The surface covered by this minibinder is the side of a target helix and the loops near it, a patch that mixes nonpolar side chains with polar groups and exposed backbone. The target is a probable molybdenum cofactor guanylyltransferase from Prolixibacteraceae, and the sequence used may be just one domain of it. The 65-residue binder meets it with two helices.

Target sequence: MQLTGIILAGGKSSRMGKDKALLELKEQTLLQRAIHFCQSFCDEILISSNSLEHEVEGIQIVSDEISDCGPIGGIYSCLKKSKNDWNFVISVDAPFVEMDFVSFLVAQKDSFDAVVPVHKNGREPLIALYHKKLLPVIETRLITGDYKMQFLLQKVHTNYIDAKGWIKKYPRLFFNINYPEDLKTEKEN

Starting binder: MSAREFKEAFARDALDLLPEMQKNPKVSPKEIKAFRSFVKAFLDFLEELVEREERRDGDRDRDRR

Here is the predicted structure of the unmutated complex.
């Protein structure tokens, strides 16, 4: 697809005391897992990170141009570098996203600026599609200090997609790895 | 250049200055906050100009009704 995968690998992992991107699940780091996932359907991959430890040969690492902005800062820096209009954002924390779900999101692009899953526990702005035309709005929000993804998405033409049926099909679709013990239940015997 | 294009260019230029200000040890956090407050106020003013320009264009389209 003409789609760039933006992998959010950077961030402070104070809750775990370890770099989440380098934690392993089924003999791959979470970062490697996200890369392999995106390689199956993206023609470009960008790693959003401020750490040289996340470098992978042949894949561009993009650091934040504006510091301490949360995920909107990494998304911004990657959208500027992206060769494609449409971008799939995924966090390394979400290793159970499925390709048929991403294909469903892609089918919902239409003339929207973003495609974002929603379910009973909230919205998933870090497992979502973003169009490069968002750059002017993001720039305005960054300079005024308005970093919340929720408020950005309220200001643009966002397609909020009901993901309830998808969670029935894939109960762990949006499960985040937050603690080392989360990895124990997801490992094969 | 439309008012919207000017507003967007101004925001981009202001954002390009921010990292340089943050890296400069002689620029205090208070001064950065003041700069962002000025930019926000000016962007709000520009949004008023954008809305007036786009309303005026819409009124021209409706004048034939």

All structures and outcomes here are computed predictions, and binding has not been measured. Each mutant is made from, and compared with, the best design so far, called the parent.

## Mutant 1: R36I

Arg36, on the binder's second helix, hydrogen-bonds to target Tyr147 and to the backbone of target Leu142 and Ile143. What happens when it becomes isoleucine?

Result: The modelled interface deteriorates sharply, and the binder cannot be placed with confidence. An isoleucine side chain makes no hydrogen bonds, so the change probably removes an anchor at the end of the target helix.

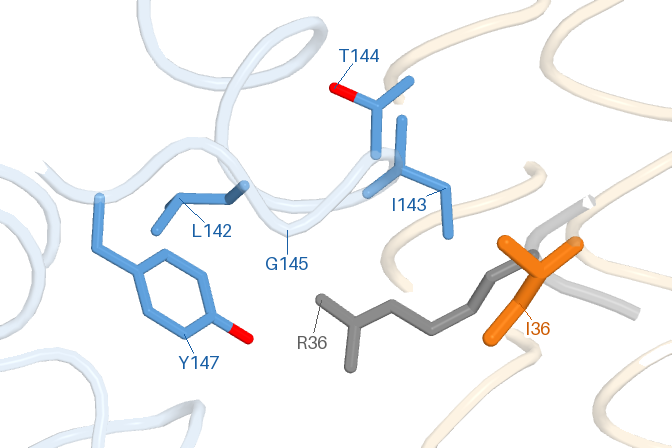
R36I beside target Leu142 to Gly145 and Tyr147, with the old side chain in gray, the new one in orange and target residues in blue. In every panel, a dashed line is a polar contact in that particular model; the discussion ignores those that don't recur across predictions.

## Mutant 2: R36S

Serine is small and polar. How does it fare in place of binder Arg36, facing the same target backbone and Tyr147?

Result: This mutant comes out far behind in the prediction, with no reliable docking position. Serine can hydrogen-bond, but is likely too short to reach arginine's partners. Arg36 stays.

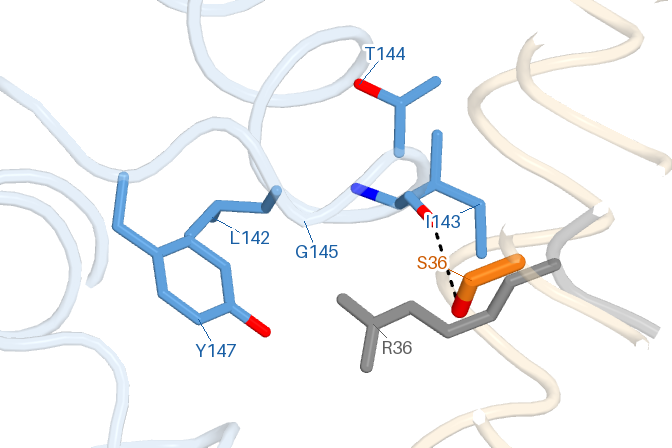
R36S with target Leu142 to Gly145 and Tyr147.

## Mutant 3: E8R

Glu8, on the binder's first helix, rests against target Pro136. What does reversing its charge with arginine do?

Result: The modelled interface deteriorates greatly, leaving the binder's placement uncertain, and Glu8 is kept. A contact with proline does not explain so large an effect, though the positive charge or extra length may be unwelcome here.

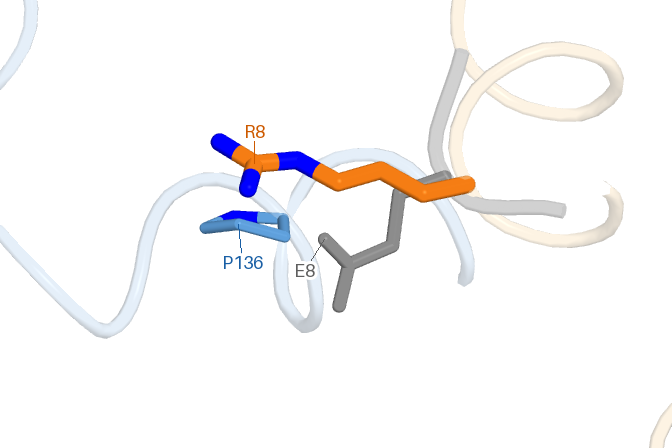
E8R next to target Pro136.

## Mutant 4: Q22R

Binder Gln22, further along the first helix, only grazes Ser67 in a target loop. What follows from putting arginine there?

Result: The mutant comes out ahead in the prediction and becomes the parent. Arg22 lightly brushes target Ile66 as well as Ser67. Its longer reach may suit this loop, which also carries acidic residues, but such faint contacts do not establish a cause.

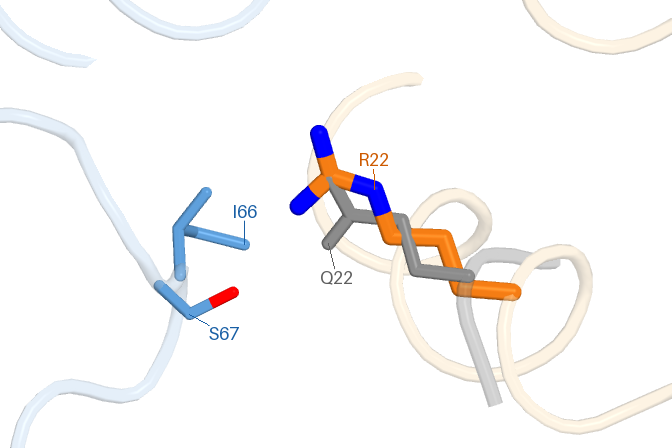
Q22R beside target Ile66 and Ser67.

## Mutant 5: L18I/R36Q

Binder Leu18 and Arg36 both lie against target Ile143, and Arg36 also bonds to the target backbone and Tyr147. What if they become isoleucine and glutamine, respectively?

Result: The pair falls far behind in the prediction, with no trustworthy arrangement of the complex, and neither change is kept. Glutamine is shorter than arginine and uncharged, while isoleucine branches closer to the backbone than leucine. Either difference could be responsible.

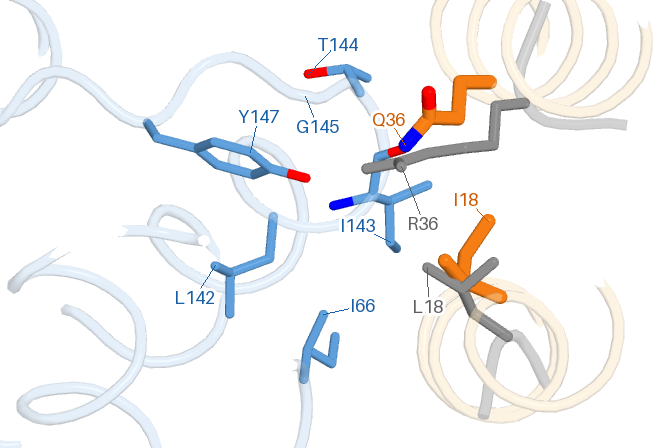
L18I/R36Q with target Ile66, Leu142 to Gly145 and Tyr147.

## Mutant 6: R12Y

Binder Arg12 lies against target Glu139, with which it forms a salt bridge in the starting design. How does tyrosine do in its place?

Result: There is a large deterioration in the modelled interface, and no clear position emerges for the binder. A rigid, neutral ring is probably a poorer partner for glutamate than a flexible, positive side chain.

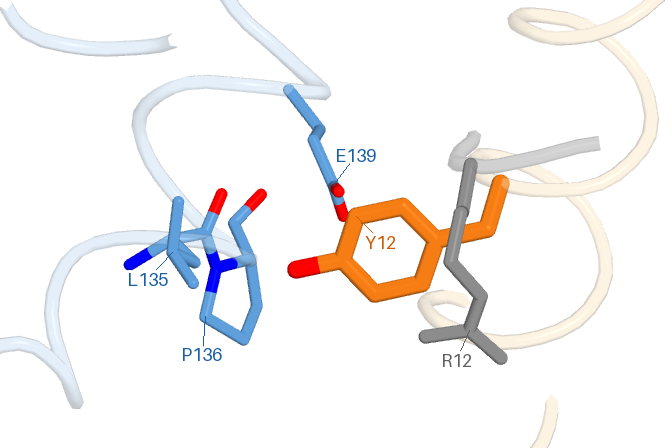
R12Y, overlaid on the parent's pose, with target Leu135, Pro136 and Glu139.

## Mutant 7: R12E

What if binder Arg12, still in contact with target Glu139, becomes glutamate?

Result: The prediction puts this mutant far behind and leaves its docking unresolved. Like charges may repel here. Since neutral tyrosine also does badly, the common cause may be the loss of arginine's positive charge or reach. The parent retains Arg12.

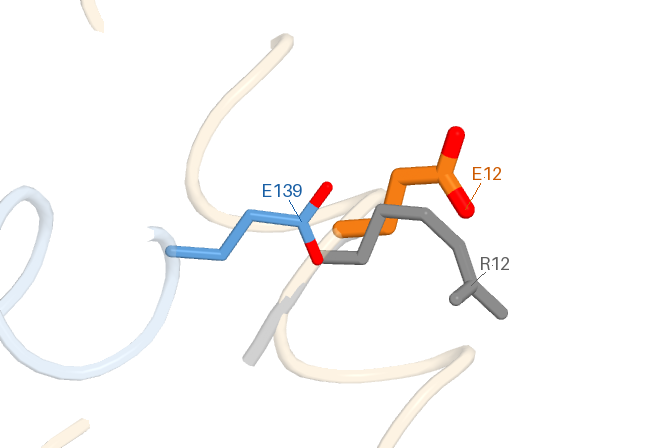
R12E facing target Glu139.

## Mutant 8: L15R

Leu15, on the binder's first helix, nestles among target Ile66, Tyr76, Glu139, Leu142 and Ile143. What is the effect of arginine at this spot?

Result: The modelled interface deteriorates severely, and the binder has no dependable placement. Despite target Glu139, the pocket is mostly nonpolar, so burying a long, charged side chain in it is likely costly. Leu15 remains.

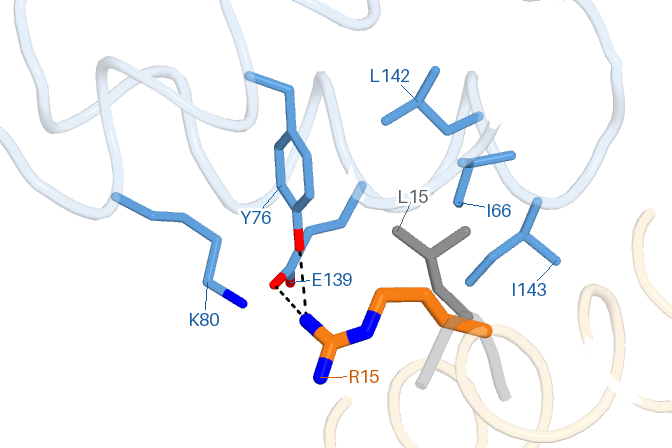
L15R among target Ile66, Tyr76, Lys80, Glu139, Leu142 and Ile143.

## Mutant 9: L15M/R36K

Binder Leu15 fills that pocket, and Arg36 bonds to the target backbone and Tyr147. How do methionine at 15, still nonpolar, and lysine at 36, still positive, fare together?

Result: They come out far behind in the prediction, without a well-defined complex, and both are dropped. Methionine lacks leucine's branched shape, and lysine lacks arginine's broad array of hydrogen-bond donors. Geometry may matter at either site, but the effects cannot be separated.

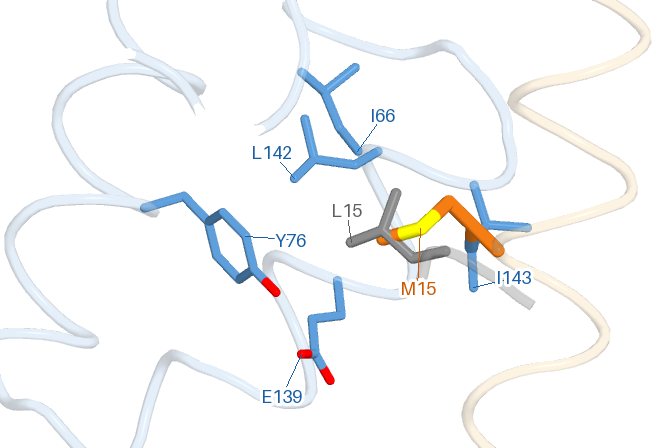
The L15M change among target Ile66, Tyr76, Glu139, Leu142 and Ile143.

## Mutant 10: L43F

Leu43, on the binder's second helix, makes only glancing contact with target Thr140, Ile143 and Thr144. What does the larger phenylalanine do there?

Result: The modelled interface deteriorates steeply, and where the binder sits becomes unclear. The ring may crowd the target helix or disturb the binder's own packing, since a light contact need not mean spare room. Leu43 is kept.

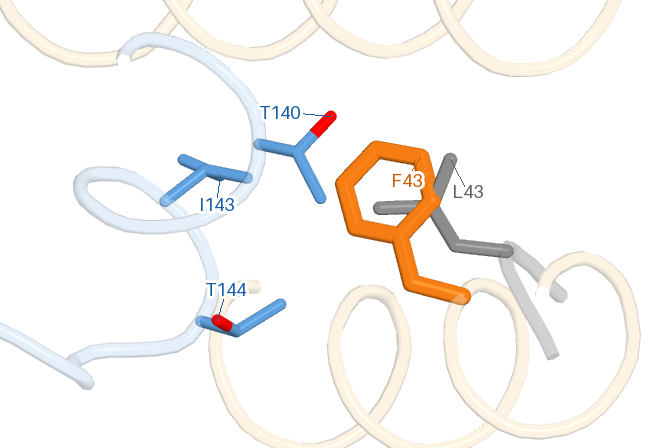
L43F opposite target Thr140, Ile143 and Thr144.

## Mutant 11: P19I/V39A

Binder Pro19 sits against target Ile66, and binder Val39 against target Ile143. What happens with isoleucine at 19 and alanine at 39?

Result: The modelled interface improves, and both changes join Q22R in the new parent. Ile19 contacts target Glu65 as well as Ile66, while Ala39 only skims target Ile143. Binder Arg22 now leans on target Ile66 and hydrogen-bonds to the side chain and backbone of Ser67. Meanwhile, binder Leu15 loses its packing with target Ile66, and binder Leu18 with target Ile143.

Replacing proline may regularize the first helix and offer the loop more nonpolar surface, while the smaller alanine may let the binder settle differently. Neither change can be credited alone.

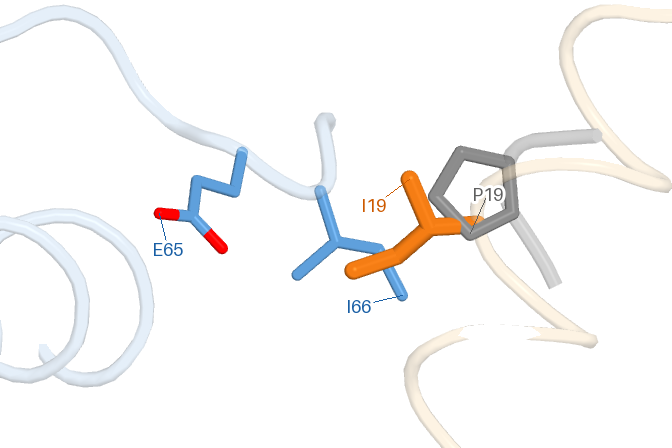
The P19I change beside target Glu65 and Ile66.

## Mutant 12: L18F

In this parent, binder Leu18 rests on target Ile66. How does phenylalanine compare?

Result: It comes out ahead in the prediction and is carried forward. Phe18 spans target Ile66 and Ile143, so the larger ring plausibly fills nonpolar space between loop and helix. Binder Ala11 gains packing with target Thr140, and binder Ala39 with target Ile143. In exchange, binder Arg22 and Leu43 ease off target Ile66 and Ile143, respectively.

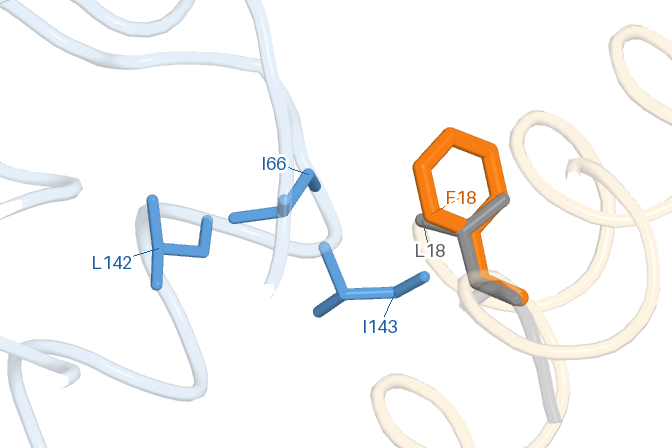
L18F with target Ile66, Leu142 and Ile143.

## Mutant 13: R36H/K40R

Binder Arg36 still bonds to target Tyr147 and the backbone of Leu142 and Ile143, while binder Lys40 lies against target Thr144. What do histidine at 36 and arginine at 40 bring?

Result: The modelled interface deteriorates by a wide margin, so the parent stands. His36 keeps the backbone bond to target Ile143 and presses against Ile143 and Thr144, but the bonds to Leu142 and Tyr147 are gone. Arg40 contacts target Thr144, bonds to its backbone and forms a salt bridge with target Asp146. Binder Leu15 and Leu43 regain target Ile66 and Ile143, respectively, while binder Ile19 loses target Glu65.

The new contacts apparently do not make up for the lost Arg36 bonds, although K40R could carry a cost of its own.

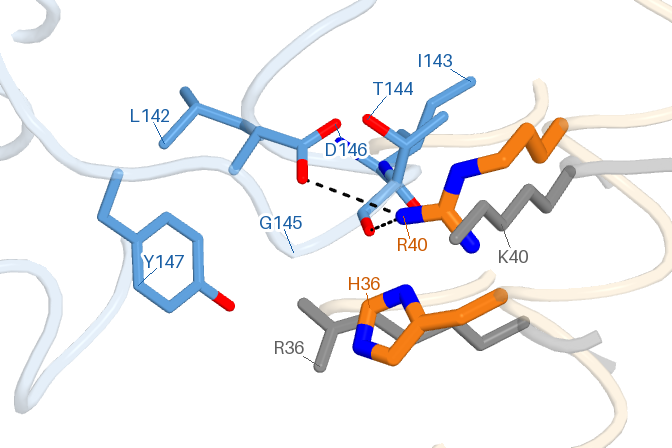
R36H/K40R along target Leu142 to Tyr147.

## Mutant 14: R36Q

What does glutamine do as the only change, replacing binder Arg36 where it bonds to target Leu142, Ile143 and Tyr147?

Result: The mutant comes out behind in the prediction and is set aside. Gln36 holds only the backbone bond to target Ile143, a residue that binder Phe35 now also contacts. As with the other replacements at 36, the likely shortcoming is that it cannot match arginine's combination of reach and hydrogen bonding.

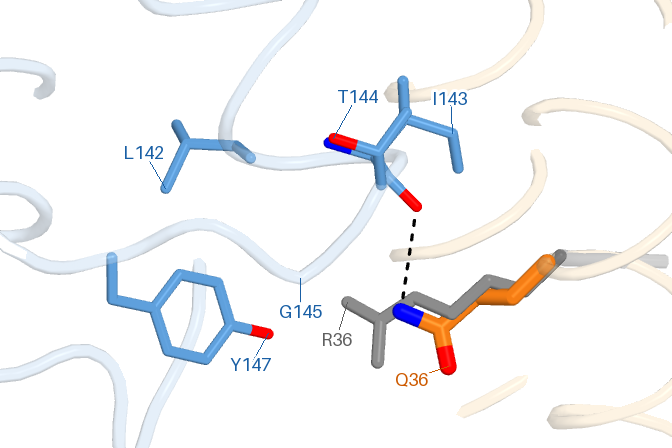
R36Q with target Leu142 to Gly145 and Tyr147.

## Mutant 15: E8D

Binder Glu8 touches target Pro136. What if it is shortened to aspartate, keeping the charge?

Result: The prediction is about level with the parent, which keeps Glu8. Asp8 makes the same contact with the proline. Taken with E8R, this suggests that the site accepts an acidic side chain of either length more readily than a long, positive one.

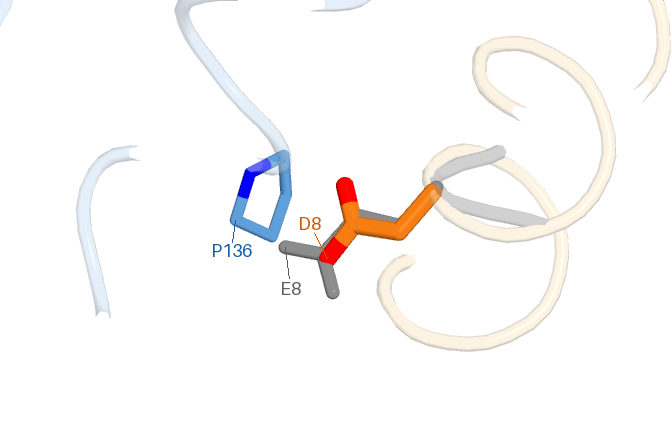
E8D next to target Pro136.

## Mutant 16: D44V

Asp44, on the binder's second helix, has no consistent contact with the target. What is the effect of turning it into valine?

Result: The modelled interface is essentially unchanged, and the change is not adopted. Val44 makes no lasting contact either, which probably explains why the very different chemistry matters so little.

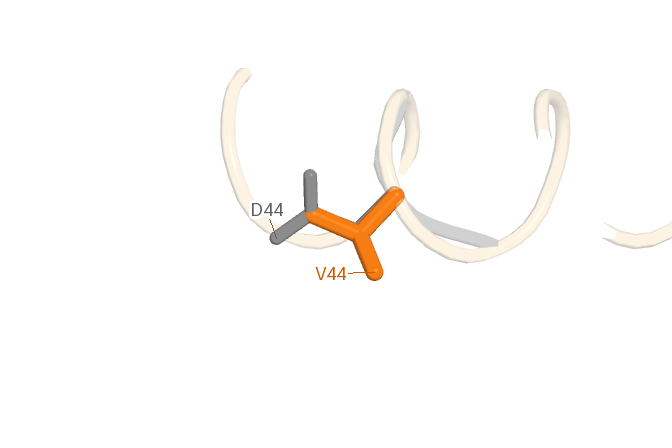
D44V on the binder, with no target residue near enough to draw.

## Mutant 17: E8D/L49V

Binder Glu8 rests on target Pro136, while Leu49, on the binder's second helix, has no regular partner on the target. How do aspartate at 8 and valine at 49 do together?

Result: Mutant and parent come out roughly even in the prediction, and the parent is retained. Asp8 still meets target Pro136, and Val49 stays out of the interface. As E8D alone is neutral, L49V seems to have little effect.

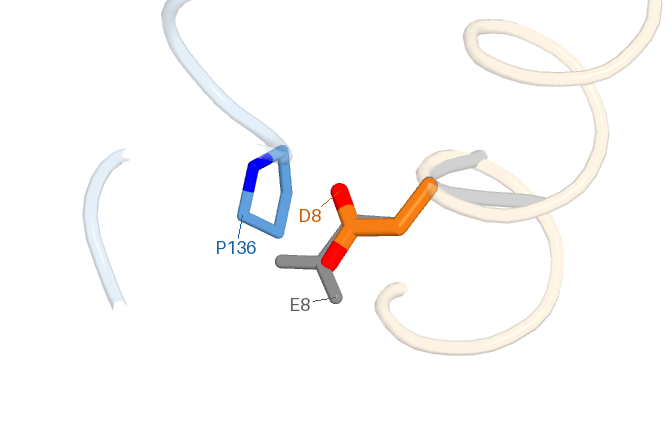
The E8D change beside target Pro136.

## The design and its target

The best design overall is mutant 12, which carries L18F/P19I/Q22R/V39A. It comes out far ahead of the starting design in the prediction, and its interface is modelled with confidence.

Final binder: MSAREFKEAFARDALDLFIEMRKNPKVSPKEIKAFRSFAKAFLDFLEELVEREERRDGDRDRDRR

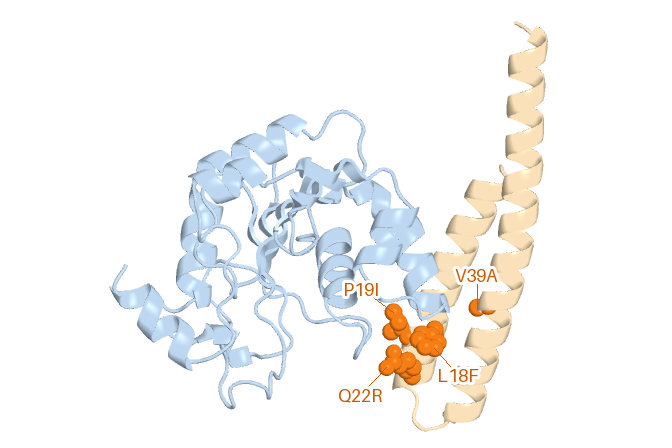
The whole final complex, with the target in pale blue, the binder in pale orange and side chains that differ from the start as orange spheres.

What does this target want from a binder? The predictions favor a nonpolar core around target Ile143, formed by binder Ala14, Leu15, Phe18 and Ala39. Leucine at 15 also reaches target Tyr76, Glu139 and Leu142, and the aromatic ring at 18 links the core to target Ile66. Along the loop, they favor binder Ile19 against target Glu65 and Ile66, a change tested only together with Ala39, and binder Arg22 within hydrogen-bonding reach of target Ser67.

Around this core, they favor arginine at binder position 36, bonding to target Tyr147 and the backbone of Leu142 and Ile143, and arginine at binder position 12 beside target Glu139. Either acidic residue serves at binder position 8, against target Pro136. Binder Ala11 and Lys40 complete the interface at target Thr140 and Thr144, though neither is varied alone.

The changes tried at binder positions 44 and 49, outside the interface, make little predicted difference. What the predictions argue against in the binder is replacing Arg36 or Arg12, putting arginine at 8 or into the nonpolar pocket at 15, and enlarging Leu43 to phenylalanine.